The starting design is a nanobody that lays its CDR3 along a strand of TsaE, a tRNA threonylcarbamoyladenosine biosynthesis protein from Myxococcia.

Target: MQRRNLDEAGSMALARALGGVLAGGEVVFLFGPLGAGKTTFVRALAPALGLDAPERVCSPTFTVCMVHPGRIPLVHVDLYRLGEAGPAGAASAAFEALDLDALLEDLTVPAVLVVEWPEHHPDPPEDRLEIRLAYGDADGRDLAARATGPTAAARLAAWEKAVGS

Starting design: QVQLVESGGGLVQAGGSLRLSCAASGAPISRMSVTWFRQAPGKEREFVAAVKYKGGKTTYLPSVKGRFTISRDNAKNTVYLQMSSLKPEDTAVYYCGGLLFEEGPVVVVKLYWGQGTQVTVSS

Numbering runs sequentially along each chain. Binder V107 and V109 form backbone hydrogen bonds with target V64, C65 and V67, while binder L99 and F101 cover target helix residues A97, L98 and L103. All structures and outcomes here are computed, not measured. Mutations are always in the binder, and the residues they contact belong to the target.

## Variant 1

Problem: V108 touches T63, V109 pairs with V64 and C65, and K110 grazes F62 and T63. What does V108P/V109L/K110G do?

Solution: It is far inferior by the score, with no reliable placement. Proline and glycine may destabilize the pairing strand.

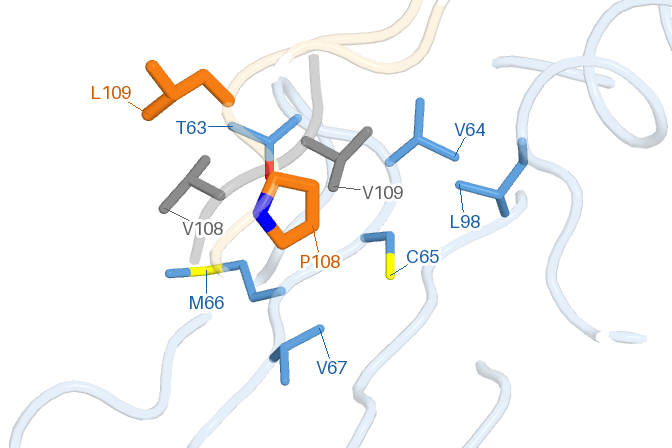
V108P/V109L near target T63 to V67, with old side chains gray, new ones orange and target residues blue. Throughout, dashed lines are the polar contacts of just the one model drawn; the discussion ignores those that don't recur across predictions.

## Variant 2

Problem: K54 skims D106, and F101 rests on L103. How does K54G/F101Y compare?

Solution: The score is about level, so the start is kept. G54 has no lasting contact, and Y101 keeps a ring against L103.

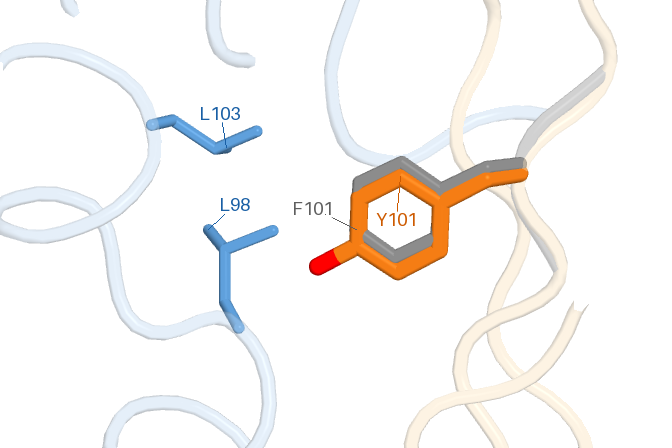
F101Y beside target L98 and L103.

## Variant 3

Problem: L99 covers A97 and L98, V107 pairs with V67, and V108 meets T63. What follows from L99F/V107R/V108I?

Solution: It roughly ties with the start, which stays. F99 adds V64 and A94, R107 forms a salt bridge with D106, and I108 adds M66. Why these gains bring no benefit is unclear.

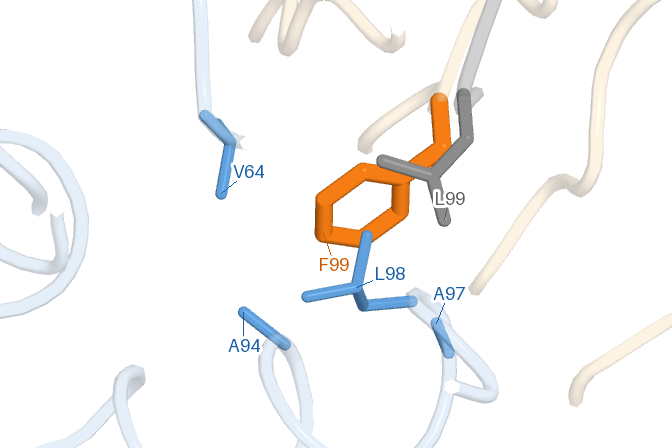
L99F among target V64, A94, A97 and L98.

## Variant 4

Problem: T35 grazes A97, L99 and F101 cover the helical patch, and L111 touches V64. How does T35V/L99A/F101L/L111N fare?

Solution: By the score, it is inferior. V35 reaches A93, but V109 loses its backbone bond to V64. Smaller or more polar side chains probably cover this nonpolar surface less well.

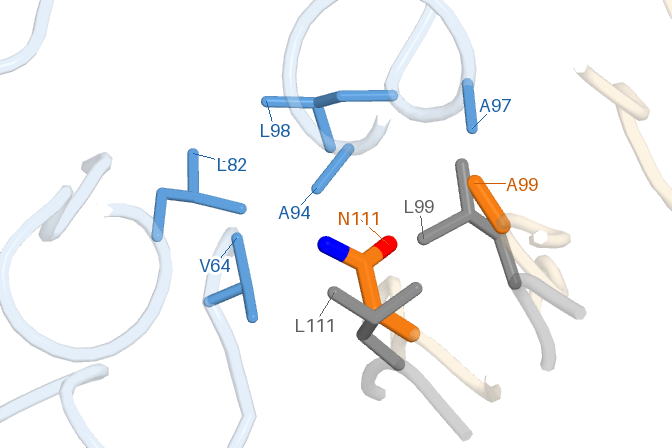
L99A/L111N near target V64, L82 and L98.

## Variant 5

Problem: L99 touches A97 and L98, V106 sits against R56, M66 and H68, and V107 meets V67. What about L99E/V106Y/V107F?

Solution: This variant is far inferior, and its position is uncertain. A buried charge or crowding by the rings could be responsible.

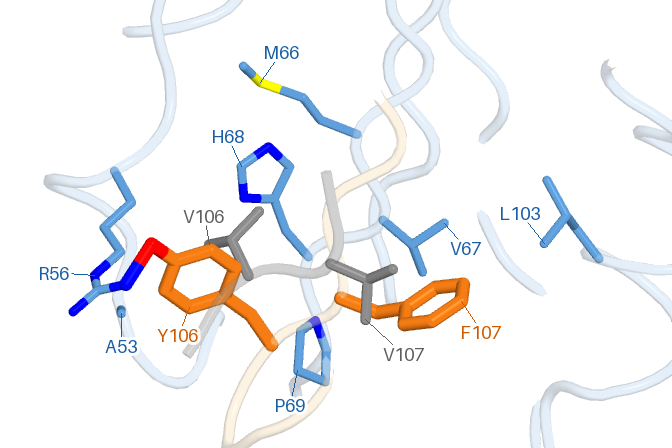
V106Y/V107F near target R56, M66, V67 and H68.

## Variant 6

Problem: With L99 on A97 and L98, and V106 on R56, M66 and H68, what does L99Y/V106L change?

Solution: The score hardly moves, and neither mutation is kept. Y99 adds V64 and a hydrogen bond to the A94 backbone, while L106 retains valine's partners.

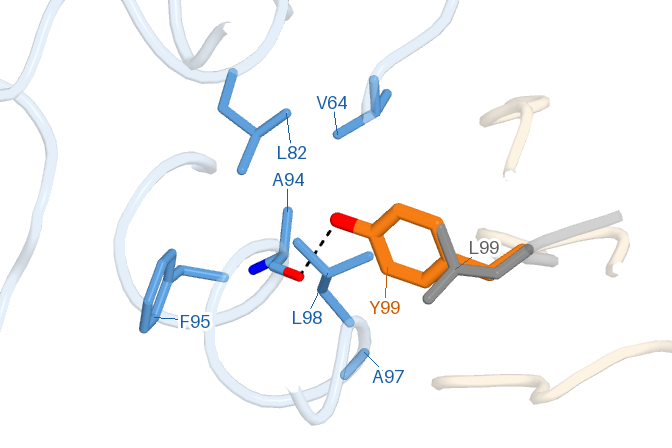
L99Y among target V64, A94, A97 and L98.

## Variant 7

Problem: F101 contacts L103, P105 contacts R56, and V109 lies against C65. How does F101Y/P105W/V109T do?

Solution: It scores as far inferior, without a dependable pose. A polar threonine in the strand or the bulky tryptophan may interfere.

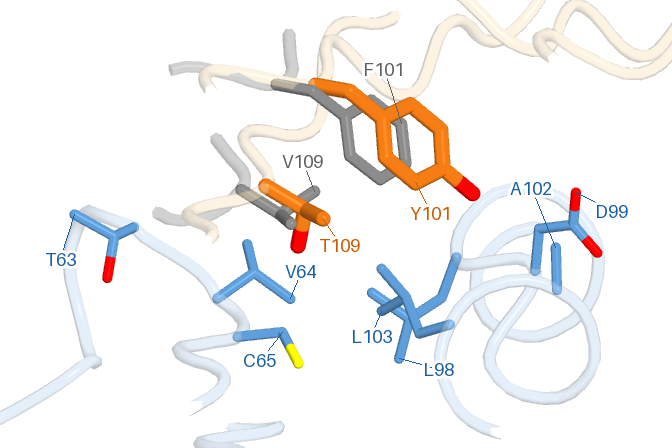
F101Y/V109T near target C65, L98 and L103.

## Variant 8

Problem: T35 skims A97, F101 meets L103, V106 touches M66, and K110 grazes F62 and T63. What comes of T35M/F101G/V106L/K110R?

Solution: The result is inferior by the score. M35 gains A94 and R110 settles on T63, but G101 loses L103 and L111 leaves V64. The lost nonpolar cover may outweigh the gains.

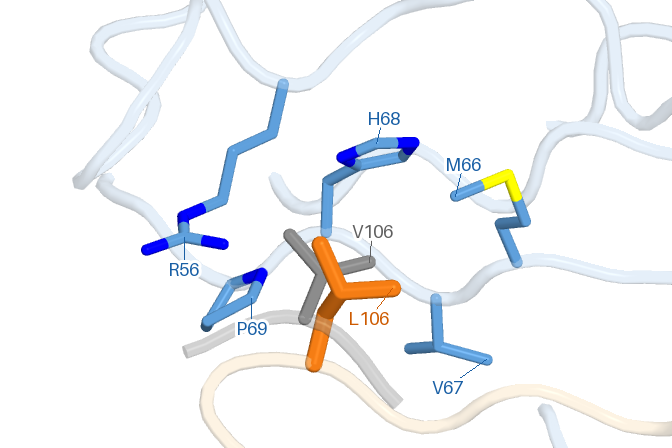
V106L beside target R56, M66 and H68.

## Variant 9

Problem: V106 lies against R56, M66 and H68, while K110 only brushes F62 and T63. What does V106I/K110N do?

Solution: It is superior by the score and becomes the best design so far. I106 keeps the same partners, while N110 rests on F62 and hydrogen-bonds to T63. The short amide plausibly suits this strand edge.

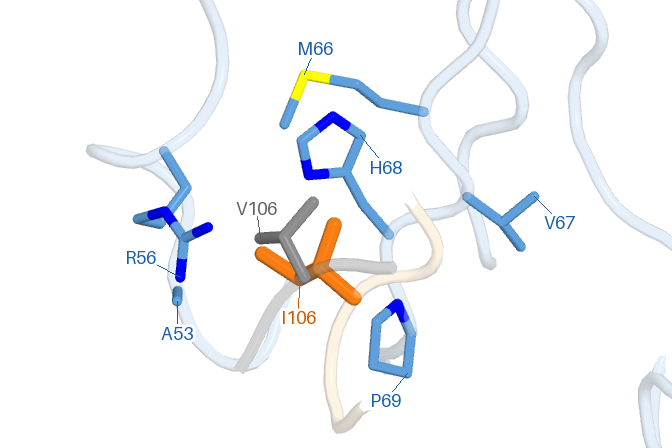
V106I beside target R56, M66 and H68.

## Variant 10

Problem: S33 hydrogen-bonds to the A97 backbone, T35 grazes A93 and A97, and F101 now touches L98. How does S33R/T35Y/F101L compare?

Solution: It is inferior to variant 9. R33 trades the hydrogen bond for a salt bridge with D99, Y35 touches A97, and L101 has no stable partner. The new charge pair apparently cannot offset the losses.

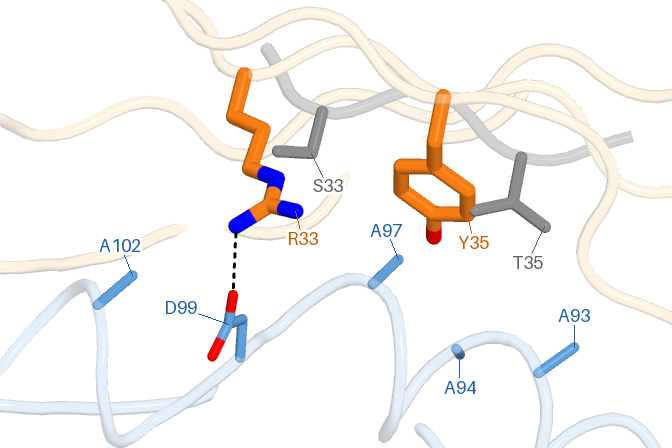
S33R/T35Y near target A93, A97 and D99.

## Variant 11

Problem: K54 forms a salt bridge with D106, L99 covers A97 and L98, and V107 pairs with V67. What about K54R/L99F/V107I?

Solution: The score rates it superior, and all three mutations carry forward. R54 and I107 preserve their contacts, while F99 also reaches V64, L82 and A94. Fuller nonpolar packing may help, although L99F brings no gain alongside the other mutations of variant 3.

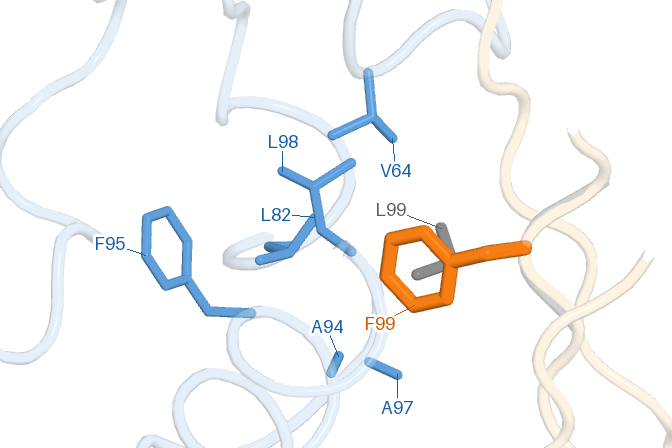
L99F among target V64, L82, A94 and L98.

## Variant 12

Problem: S33 bonds to A97, I106 touches M66, N110 bonds to T63, and Y112 meets F62. How does S33Y/I106H/N110D/Y112D fare?

Solution: Far inferior to variant 11, it cannot be placed reliably. Four contacts are altered together, so the cause is unresolved.

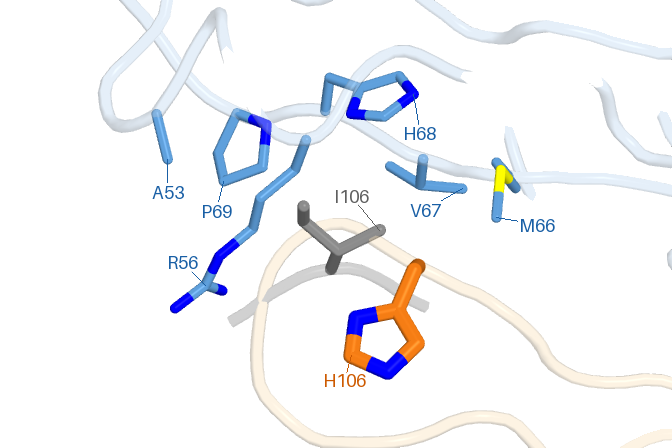
I106H beside target R56, M66 and H68.

## Variant 13

Problem: F101 covers L98 and L103, and I107 lies on V67. What follows from F101R/I107F?

Solution: By the score, the pair is far inferior. F107 adds L103, but R101 merely brushes L103 and D106. A charged side chain is probably a poor cover for these leucines.

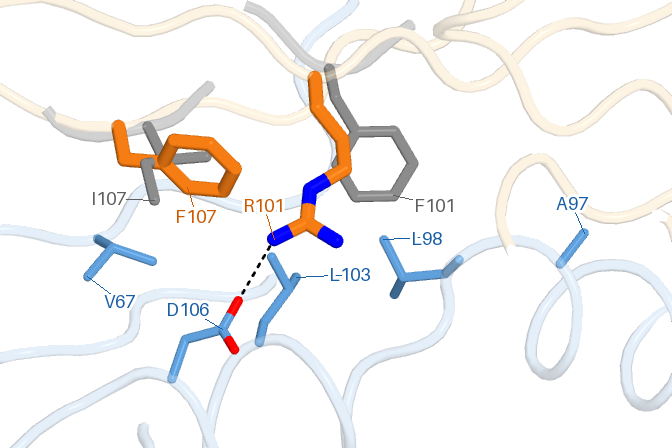
F101R/I107F near target V67, L98 and L103.

## Variant 14

Problem: M32 and V34 lack lasting target contacts, F101 covers L98 and L103, and P105 skims V67 and P69. What does M32F/V34I/F101Y/P105D do?

Solution: It proves superior and replaces variant 11 as the best design so far. Y101 keeps L103 and hydrogen-bonds to the A97 and L98 backbone, while the other mutations add no contacts. Binder R45 and W113 gain bonds to target E84. The hydroxyl may contribute, but variant 2 also carries it and only ties.

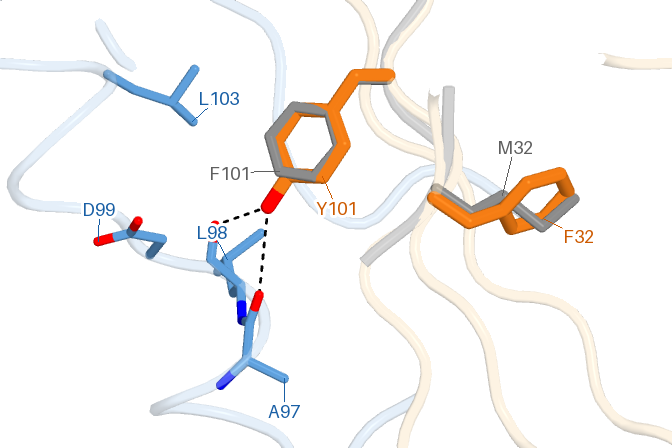
M32F/F101Y with target A97, L98 and L103.

## Variant 15

Problem: I107 pairs with V67, V108 touches M66, and N110 bonds to T63. How does I107L/V108I/N110K compare?

Solution: This combination is inferior by the score. L107 and I108 hold their partners, but K110 loses the T63 bond, and the contacts with target E84 disappear. Either loss could matter.

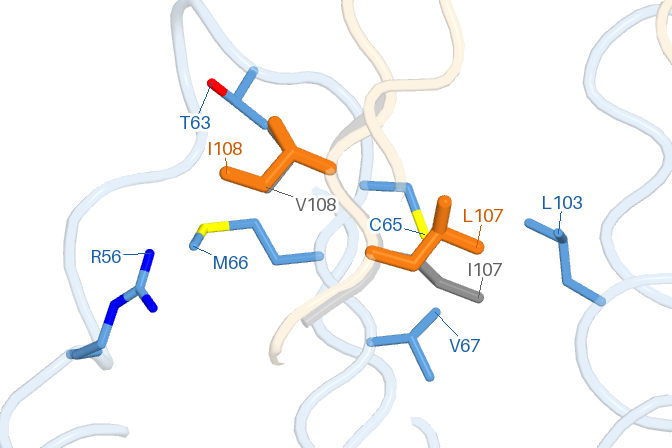
I107L/V108I near target T63, M66 and V67.

## Variant 16

Problem: I106 contacts R56, M66 and H68, and N110 engages F62 and T63. What happens with I106V/N110K?

Solution: The reversion scores as inferior. V106 misses M66, K110 touches T63 without bonding, and L111 loses its backbone bond to F62. This supports the pair from variant 9 without separating its members.

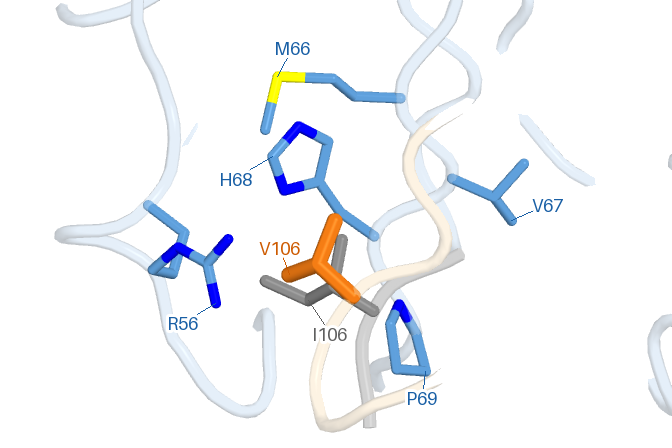
I106V beside target R56, M66 and H68.

## Variant 17

Problem: I107 pairs with V67, while L111 bonds to F62 and touches V64 and R81. What about I107Y/L111I?

Solution: It is far inferior by the score. Both positions keep their partners, so local contacts do not explain the drop, though the framework loses its bonds to target E84.

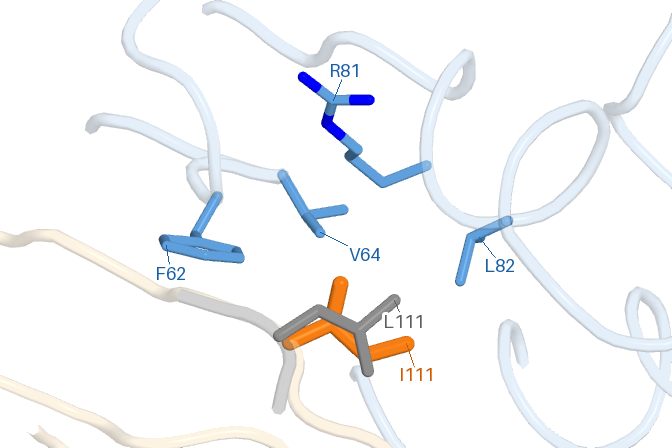
L111I among target F62, V64, R81 and L82.

## Variant 18

Problem: S33 bonds to A97, F99 covers V64, A94, A97 and L98, and I106 meets R56, M66 and H68. How does S33L/F99Y/I106L fare?

Solution: The score marks it far inferior. L106 keeps its partners and Y99 bonds to the A94 backbone, but L33 and Y101 both lack the former bonds to A97. Since variant 6 tolerates Y99 and L106, suspicion falls on L33, though the backgrounds differ.

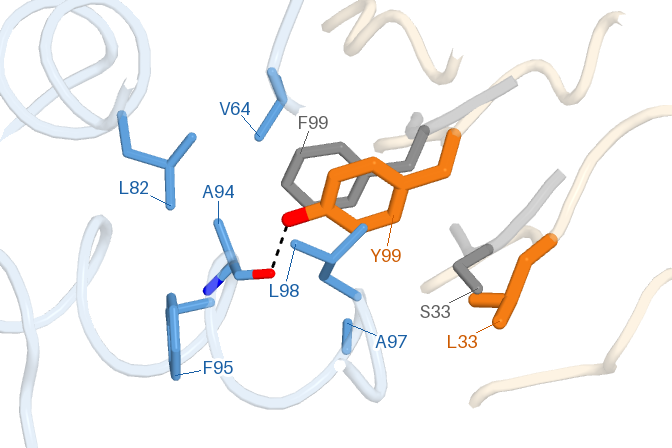
S33L/F99Y near target A94, A97 and L98.

## The final design and what the target favors

Variant 14 is the best overall, far superior to the start by the score, with a confidently predicted interface. It carries M32F/V34I/K54R/L99F/F101Y/P105D/V106I/V107I/K110N.

Final sequence: QVQLVESGGGLVQAGGSLRLSCAASGAPISRFSITWFRQAPGKEREFVAAVKYRGGKTTYLPSVKGRFTISRDNAKNTVYLQMSSLKPEDTAVYYCGGFLYEEGDIIVVNLYWGQGTQVTVSS

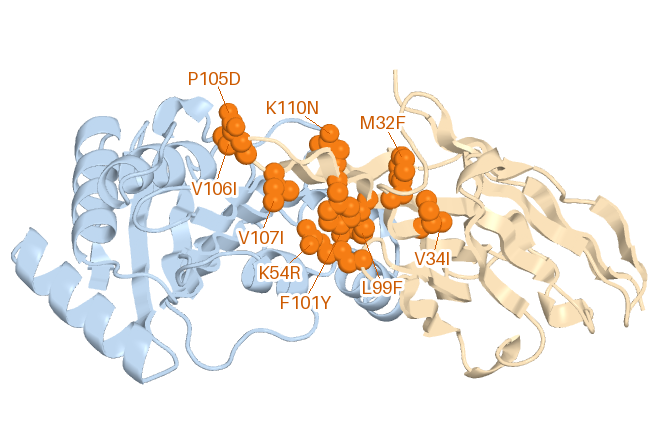
The final complex, with the target pale blue, the binder pale orange and side chains that differ from the start as orange spheres.

The predictions favor a CDR3 strand whose I107, V109 and L111 pair with the target backbone between F62 and V67, with isoleucine at binder 106 against target M66 and asparagine at 110 bonding to target T63. Over the target's helical patch they favor phenylalanine at binder 99, tyrosine at 101 and a small hydrogen-bonding serine at 33. At the rim, binder K52 and R54 meet target E96, D99 and D106, while binder R45 and W113 hold target E84.

Because mutations come in groups, the cautions are inferences. The predictions disfavor proline or glycine in the binder strand, charge at 99 or 101, small residues at 101, aromatic rings at 106 or 107, bulk at 33 and lysine at 110.